Client: The target is a Rieske domain-containing protein from Cyanophyceae.

Target sequence: MTEFIKVTKLSAVSPGTMQVVEVGDIRLLLVNLDGEIYALATQCPHQDGPLEQGTLWGDKIECPWHHYLYDVRTGANVYPRNVYPSDLTELERDLQPVRCYLSRAIGDEIFVSIEGDSR

Starting minibinder: QSFFDDENGYNSPEAQRAFKEIIDEAIEQGYSREEAERLLREFRRFLREEDPIVPPSQLRIEFFRFVRHLREAAAAQ

This is the structural model for those sequences.
């Protein structure tokens, strides 16, 4: 059974915004996409840039350091992976996804799991 | 809110500014204005048709990568 921990209220994270919360020893970035909550690591997998200081473009988040763009729902690198993918295969180490954490909203409470599957 | 809608994507003020700067930079690199404008039209067509999801901040870099790729493909013929 995956353990979920209450972290904050859904009403505290407005749609189209993001908020950092601390759960245990880790920092998570919560993103509200049209009422659905997604939880991500705060560190960009490229070179540890601070995603919470980046820009949210709809359902994509842009790291402020090197402008890598990640899908908020899946963590997948969208840019630069999706531009000339054949030219970037040798850089797979640098194009890793952002870690995602399981999250759900029940009423006005947001819960996340930090020990479960990262899907 | 979809990714890169009219106000936040390639029609955003940031993207439109980048397109104007692209023409100036291409001319500095030795392209005629006519060639730069033609290449930019091709790049904008590529953006519309393939929708590669390029953040506005990277449009200038990706334009010149697009142009280089076209030249390399032509040279391989």
């Amino acid at each position: 059974m995956t353990e979920f921990i209450k972290v904050t209220k859904l009403s505290a994270v407005s749609p189209g915004t993001m908020q950092v919360v601390e759960v245990g020893d880790i920092r998570l970035l919560l993103v509200n996409l049209d009422g659905e909550i997604y939880a991500l690591a705060t560190q960009c997998p490229h070179q540890d840039g601070p995603l919470e200081q980046g820009t949210l473009w709809g359902d994509k988040i842009e790291c402020p350091w090197h402008h890598y763009l990640y899908d908020v729902r899946t963590g997948a690198n969208v840019y630069p992976r999706n531009v000339y993918p054949s030219d970037l295969t040798e850089l797979e180490r640098d194009l890793q996804p952002v870690r995602c954490y399981l999250s759900r909203a029940i009423g006005d409470e947001i819960f996340v799991s930090i020990e479960g599957d990262s899907r | 809110q979809s990714f890169f809608d009219d106000e936040n994507g390639y029609n955003s003020p940031e993207a439109q500014r980048a397109f104007k700067e692209i023409i100036d930079e291409a001319i500095e690199q030795g392209y005629s204005r006519e060639e730069a404008e033609r290449l930019l039209r091709e790049f904008r067509r590529f953006l519309r048709e393939e929708d590669p999801i390029v953040p506005p901040s990277q449009l200038r870099i990706e334009f010149f990568r697009f142009v280089r790729h076209l030249r390399e493909a032509a040279a391989a013929q």

All structures and binding effects here are computed predictions, not experimental measurements.

Real talk, is Phe4Ala/Gln29Arg/Ile53Pro in the binder bad news for binding?

Consultant: Yes, predicted binding suffers. In the starting binder, loop residues Phe4 and Ile53 rest against target Trp57 and Val78 respectively, while Gln29 in helix 1 has no lasting contact. The variant cannot be placed reliably on the target. Losing hydrophobic contact may contribute, but no single mutation can be blamed. The starting design remains the parent sequence.

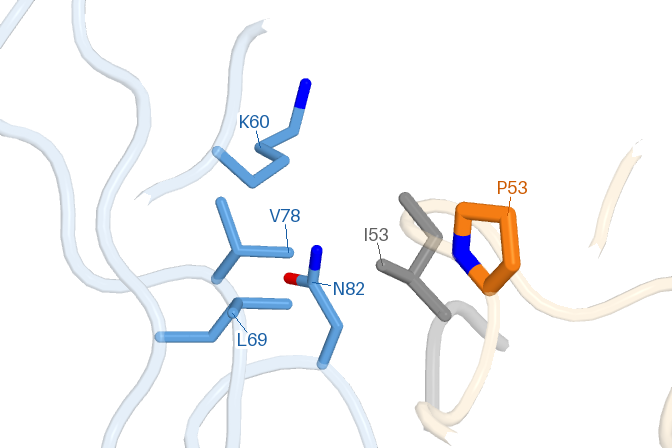
Binder Ile53Pro overlaid on the parent pose near target Lys60, Leu69, Val78 and Asn82, with the old side chain gray, the new one orange and target residues blue. In every panel, a dashed line is a polar contact in that particular model; the text goes by what most predictions agree on, which may be fewer bonds.

Client: How would you characterise the impact of Gln58Met on the bound state?

Consultant: The modelled bound state is essentially unaltered. At this helix 3 position, glutamine and methionine both lie against target His67 and Tyr79. That suggests a flexible chain of this length is enough, with no need for the amide. The parent sequence keeps Gln58.

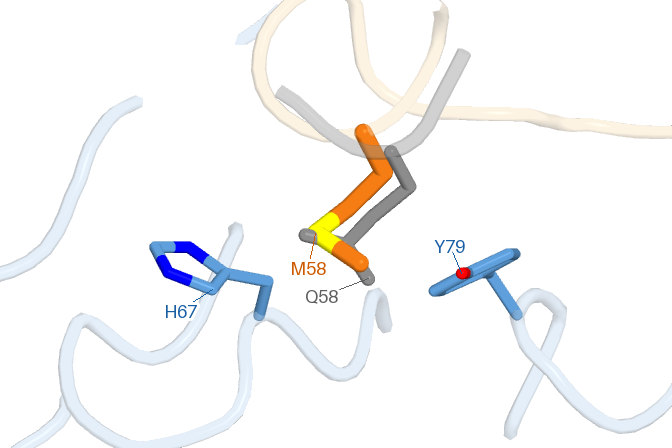
Binder Gln58Met beside target His67 and Tyr79.

Client: Could you say whether Asp6Ser/Glu7Pro/Lys20Ala/Gln58Met is favourable for binding?

Consultant: It is predicted to be about neutral, so the parent sequence stays. Binder loop positions 6 and 7 and helix 1 position 20 make no sustained target contact before or after, and Met58 again meets target His67 and Tyr79. Together, the three charges removed seem to matter little.

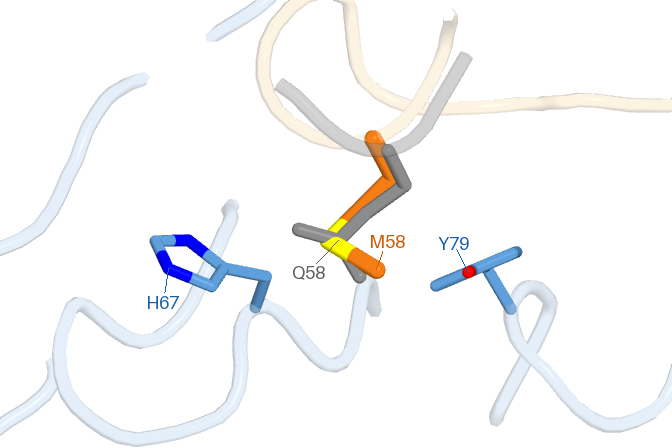
The binder's Gln58Met mutation with target His67 and Tyr79.

Client: Is Phe4Glu/Pro55Ile/Pro56Tyr bad news for binding?

Consultant: Yes, binding is expected to suffer. Binder Phe4 and Pro56, at the start of helix 3, both lean on target Trp57, while loop residue Pro55 meets target Glu62 and Tyr79. The variant has no dependable bound arrangement and is dropped. The prolines may supply both compact packing surfaces and a restrained backbone, though their roles are not separated from that of Phe4.

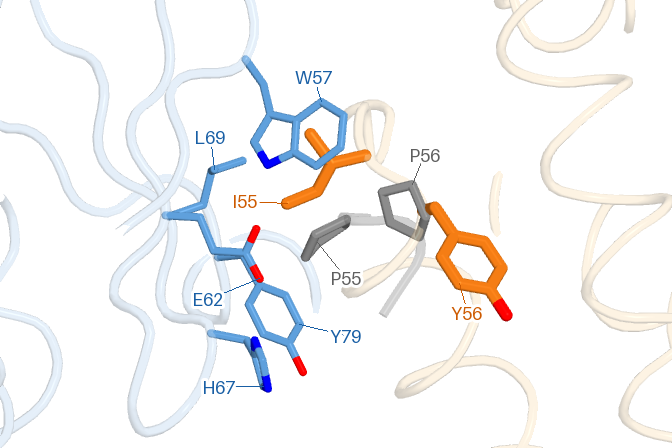
Binder Pro55Ile/Pro56Tyr among target Trp57, Glu62, His67, Leu69 and Tyr79.

Client: What does the binder mutation Glu62Arg do to the bound state?

Consultant: It is predicted to destabilise it. Binder Glu62, in helix 3, hydrogen bonds to target Tyr79 and sits against that ring and target Val83. Arginine is longer, positive and unable to accept a hydrogen bond as a carboxylate does, which may be why no convincing complex emerges. The parent sequence keeps glutamate.

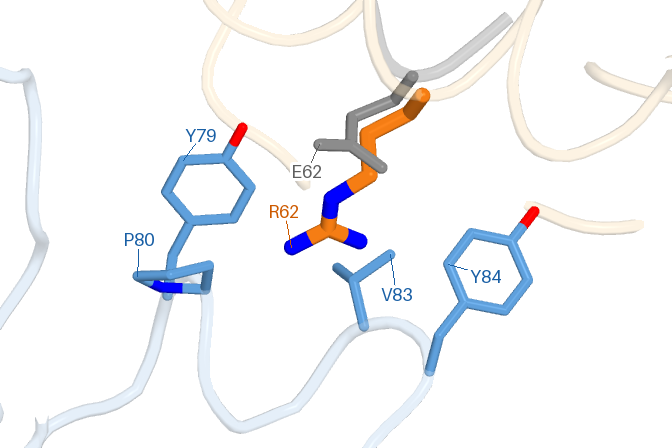
Binder Glu62Arg overlaid on the parent pose near target Tyr79, Pro80, Val83 and Tyr84.

Client: Is Glu62Asp in the binder a favourable change?

Consultant: No, it is computed to be unfavourable, and again the binder's placement is uncertain. Aspartate keeps the charge but is one methylene shorter. Negative charge alone therefore seems insufficient, and the side chain probably has to reach target Tyr79. Glutamate stays.

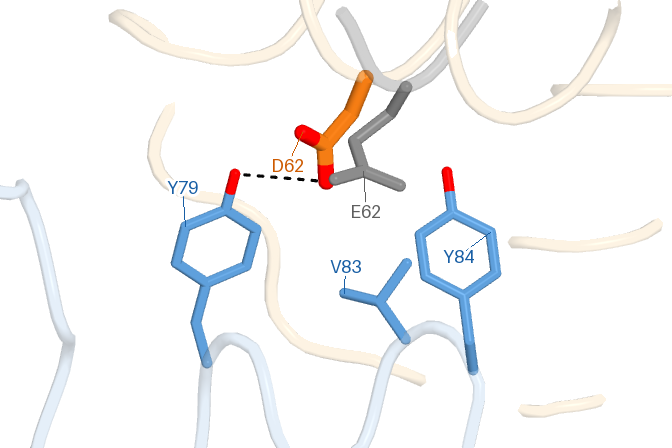
Binder Glu62Asp beside target Tyr79, Val83 and Tyr84.

Client: Real talk, is Pro52Val bad news?

Consultant: No, good news: predicted binding rises. This binder loop proline only grazes target Asn82 and Val83, and valine only grazes Val83, so the contacts do not explain the gain. Releasing proline's backbone restraint might let the loop settle better. Val52 enters the parent sequence.

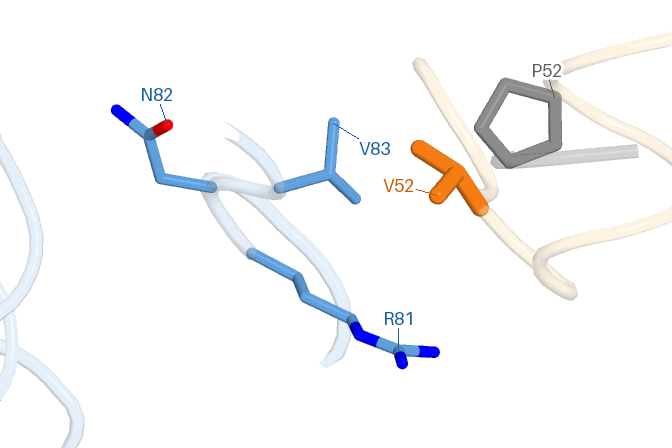
Binder Pro52Val near target Arg81, Asn82 and Val83.

Client: How would you characterise the impact of Asp6Ser/Leu39Phe/Ile53Ala/Val54Ile?

Consultant: The modelled bound state is stabilised. In the binder loop, Ile53 lies against target Val78, whereas Ala53 meets target Lys60 and forms a backbone hydrogen bond to target Asn82. Next door, Ile54 keeps valine's contact with target Tyr79 and also reaches target Val83.

A smaller residue at 53 may let the backbone approach while the extra carbon at 54 covers more hydrophobic surface. Binder position 6 and helix 2 position 39 have no persistent contact either way, but no mutation is isolated here. All four join the parent sequence.

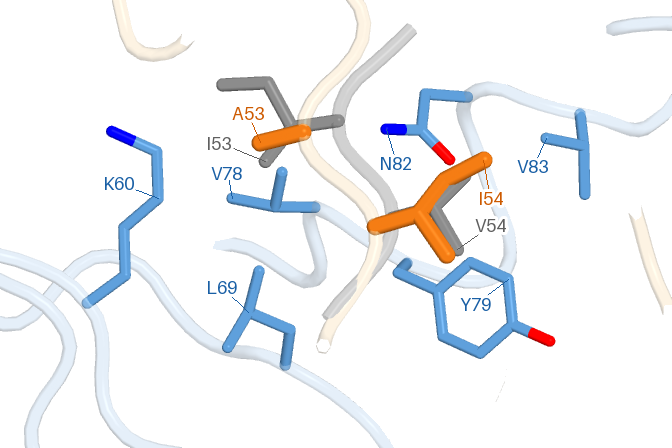
Binder Ile53Ala/Val54Ile among target Lys60, Val78, Tyr79, Asn82 and Val83.

Client: Could you say whether Ile61Tyr is favourable?

Consultant: It is neither favourable nor harmful in the prediction. Binder Ile61 in helix 3 has no regular contact with the target, and tyrosine merely brushes target Tyr79. So glancing an aromatic contact apparently adds little, and the parent sequence keeps Ile61.

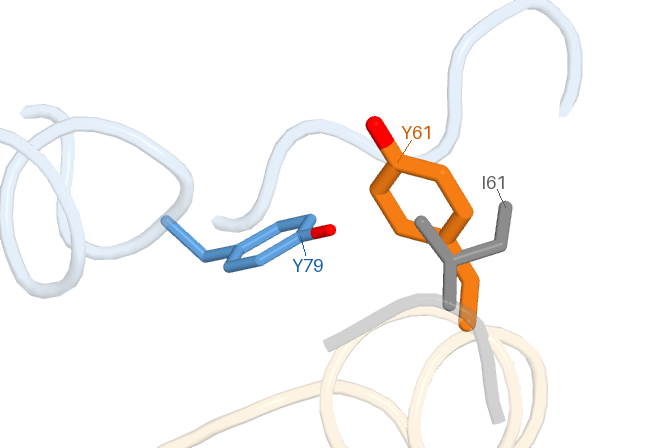
Binder Ile61Tyr beside target Tyr79.

Client: Is Gln58Trp bad news for binding?

Consultant: Yes, predicted binding suffers badly. Binder Gln58 touches both His67 and Tyr79 of the target, but tryptophan retains only His67. Its broad, rigid ring probably cannot fit against both as the slimmer glutamine and methionine do. The mutation is not kept.

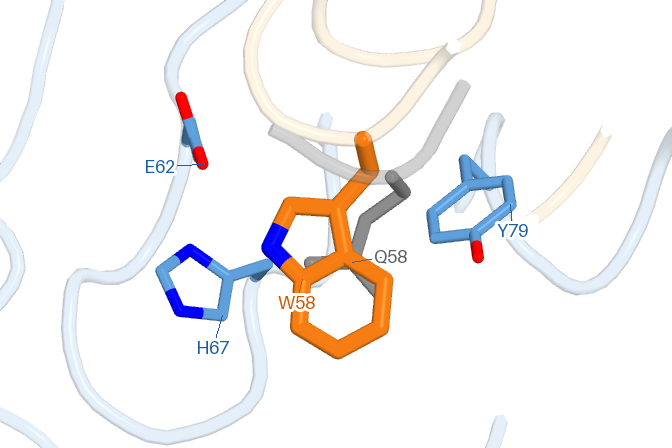
Binder Gln58Trp with target Glu62, His67 and Tyr79.

Client: How does Phe4Gln/Gln58Met/Ala73Glu affect the bound state?

Consultant: It is predicted to stabilise it, and all three enter the parent sequence. Binder Phe4 already lacks its original contact with target Trp57 going into this variant, and Gln4 gains none. Neither alanine nor glutamate at helix 3 position 73 engages the target, while Met58 preserves the contacts with target His67 and Tyr79.

These contacts leave the gain unexplained. Since Gln58Met alone is about neutral in the starting design, it cannot simply take the credit.

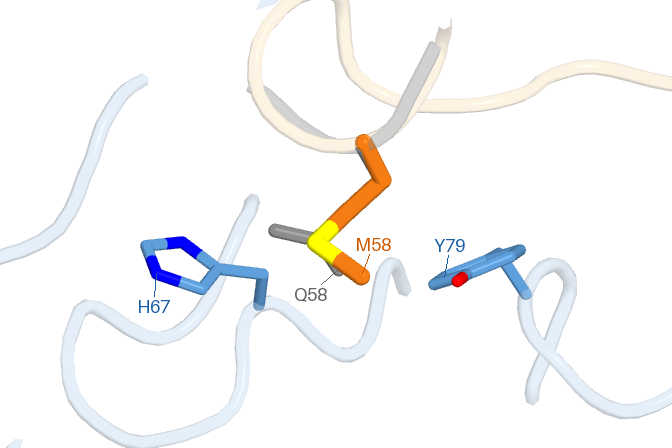
Binder Gln58Met next to target His67 and Tyr79.

Client: Is Phe66Leu favourable for binding the target?

Consultant: No, it is computed to be strongly unfavourable. Binder Phe66 in helix 3 has a backbone hydrogen bond with target Tyr84 in the starting design, but has no stable target contact in the parent sequence, and nor does leucine. Direct contacts cannot account for the loss. The ring may support the binder's own fold, and it stays.

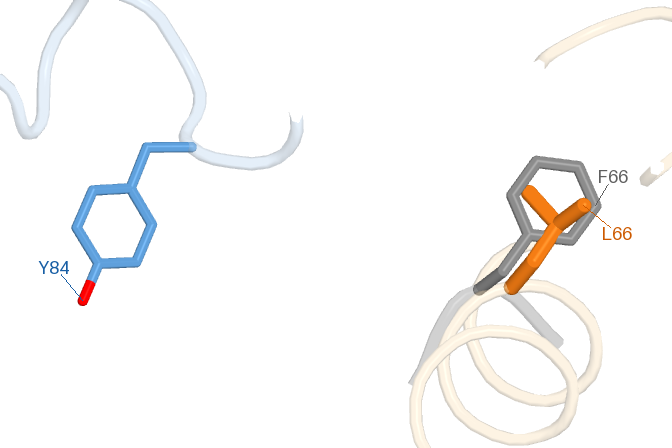
Binder Phe66Leu with target Tyr84.

Client: Real talk, is Phe3Gln bad news for binding?

Consultant: Yes, expected binding falls sharply. Binder loop residue Phe3 nestles against target Trp57 and Lys60, and with glutamine there is no trustworthy docked position. A phenyl ring suits both an indole and the hydrocarbon part of lysine, and a polar amide is probably a poor substitute. The parent sequence keeps Phe3.

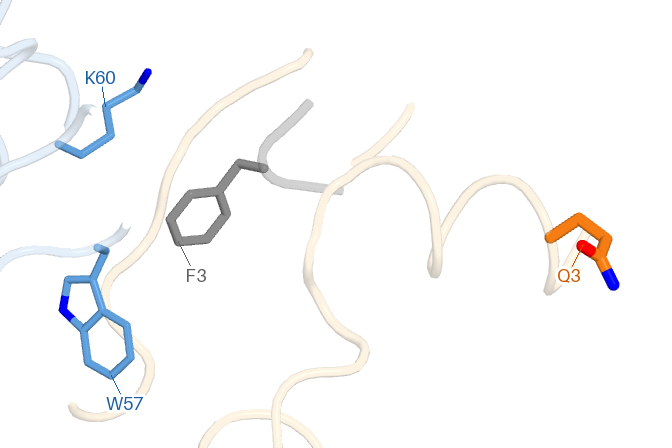
Binder Phe3Gln overlaid on the parent pose beside target Trp57 and Lys60.

Client: How would you characterise the impact of binder Ile54Val/Met58Glu/Glu62Ser?

Consultant: The modelled bound state is greatly destabilised. All three original residues touch target Tyr79, with Ile54 also meeting target Val83 and Met58 target His67. Valine trims the hydrophobic surface, glutamate puts a charge at a packing site, and serine is probably too short for the hydrogen bond to Tyr79. Any of these could contribute, but the variant's placement is too uncertain to tell. It is discarded.

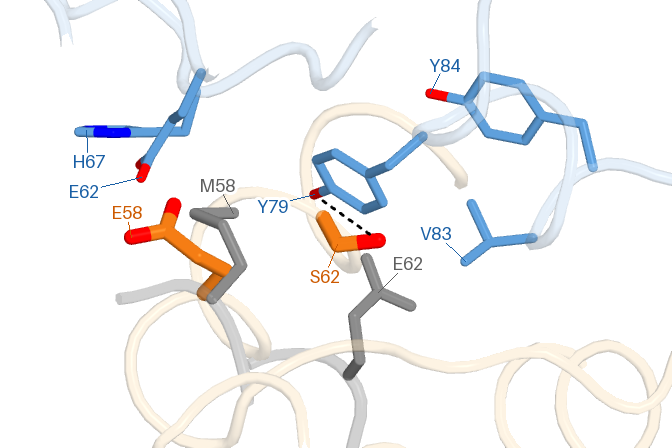
Binder Met58Glu/Glu62Ser among target Glu62, His67, Tyr79, Val83 and Tyr84.

Client: Could you say whether Asn8Gln/Ala53Ile/Ile54Val is favourable?

Consultant: No, the prediction is unfavourable. Binder loop position 8 touches target Gly58 with either amide. Ala53, which now only skims target Lys60, Leu69, Val78 and Tyr79, becomes an isoleucine seated against Val78. However, Val54 keeps target Tyr79 but loses Val83, and binder Arg65 in helix 3 loses its contact with target Tyr84.

This supports pairing a small residue at 53 with isoleucine at 54, although Asn8Gln may also contribute. The parent sequence is unchanged.

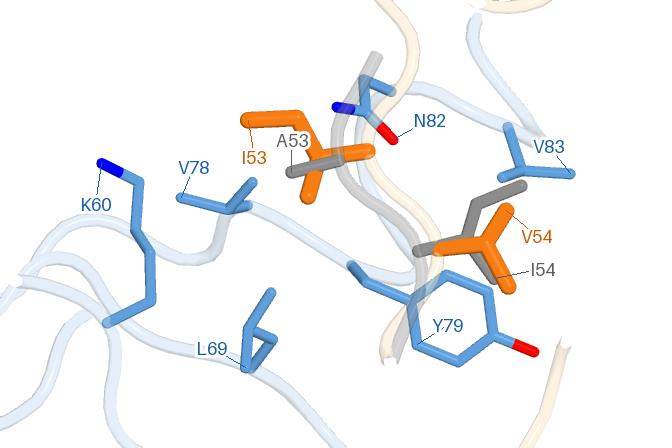
Binder Ala53Ile/Ile54Val among target Lys60, Leu69, Val78, Tyr79, Asn82 and Val83.

Client: Is Gly9Tyr/Asn11Ile/Asp51Thr/Glu62Lys in the binder bad news?

Consultant: Yes, predicted binding suffers heavily, and no reliable complex is found. Binder loop residues Gly9, Asn11 and Asp51 have no lasting target contacts, whereas binder Glu62 hydrogen bonds to target Tyr79. Lysine cannot accept that bond, making it a plausible cause given the other replacements there, but the loop mutations could matter too. None is kept.

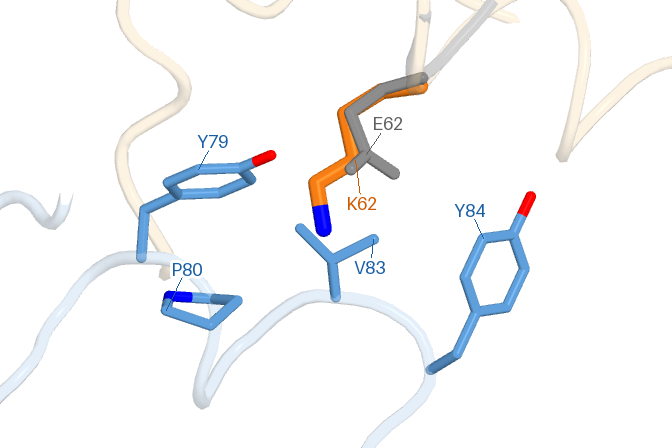
Binder Glu62Lys overlaid on the parent pose near target Tyr79, Pro80, Val83 and Tyr84.

Client: Which design comes out best overall?

Consultant: The one carrying Phe4Gln/Asp6Ser/Leu39Phe/Pro52Val/Ile53Ala/Val54Ile/Gln58Met/Ala73Glu. It is predicted to bind far better than the start, with a confidently modelled interface.

Final sequence: QSFQDSENGYNSPEAQRAFKEIIDEAIEQGYSREEAERFLREFRRFLREEDVAIPPSMLRIEFFRFVRHLREEAAAQ

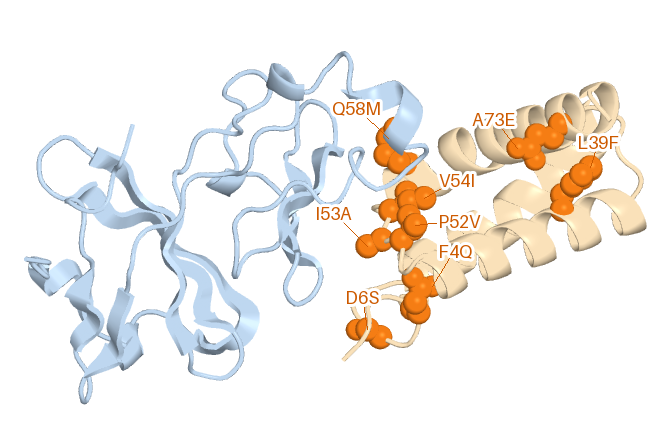
The whole final complex, with the target pale blue, the binder pale orange and side chains that differ from the start as orange spheres.

Client: What does this target want from a binder?

Consultant: The predictions favour surrounding target Tyr79. On the binder, that means isoleucine at 54, which also reaches target Val83, a slim, flexible methionine or glutamine at 58, which also meets target His67, and glutamate at 62 for the hydrogen bond. Binder Pro55 adds packing against target Glu62, Leu69 and Tyr79.

They also favour covering target Trp57 with an aromatic Phe3 and a compact Pro56. In the final model, binder Glu14 touches that tryptophan too, binder Ser57 hydrogen bonds to target Glu62 and His67, and binder Arg65 rests on target Tyr84, though no variant tests those three. Binder Val52 and Phe66 are preferred despite little direct contact, as is Ala53 alongside Ile54.

The predictions argue against shortening binder Glu62 or reversing its charge, a bulky ring at 58, a polar residue at 3 and leucine at 66. Replacing the prolines at 55 and 56 or putting a charge at 58 also looks risky, though that evidence comes only from combined mutations.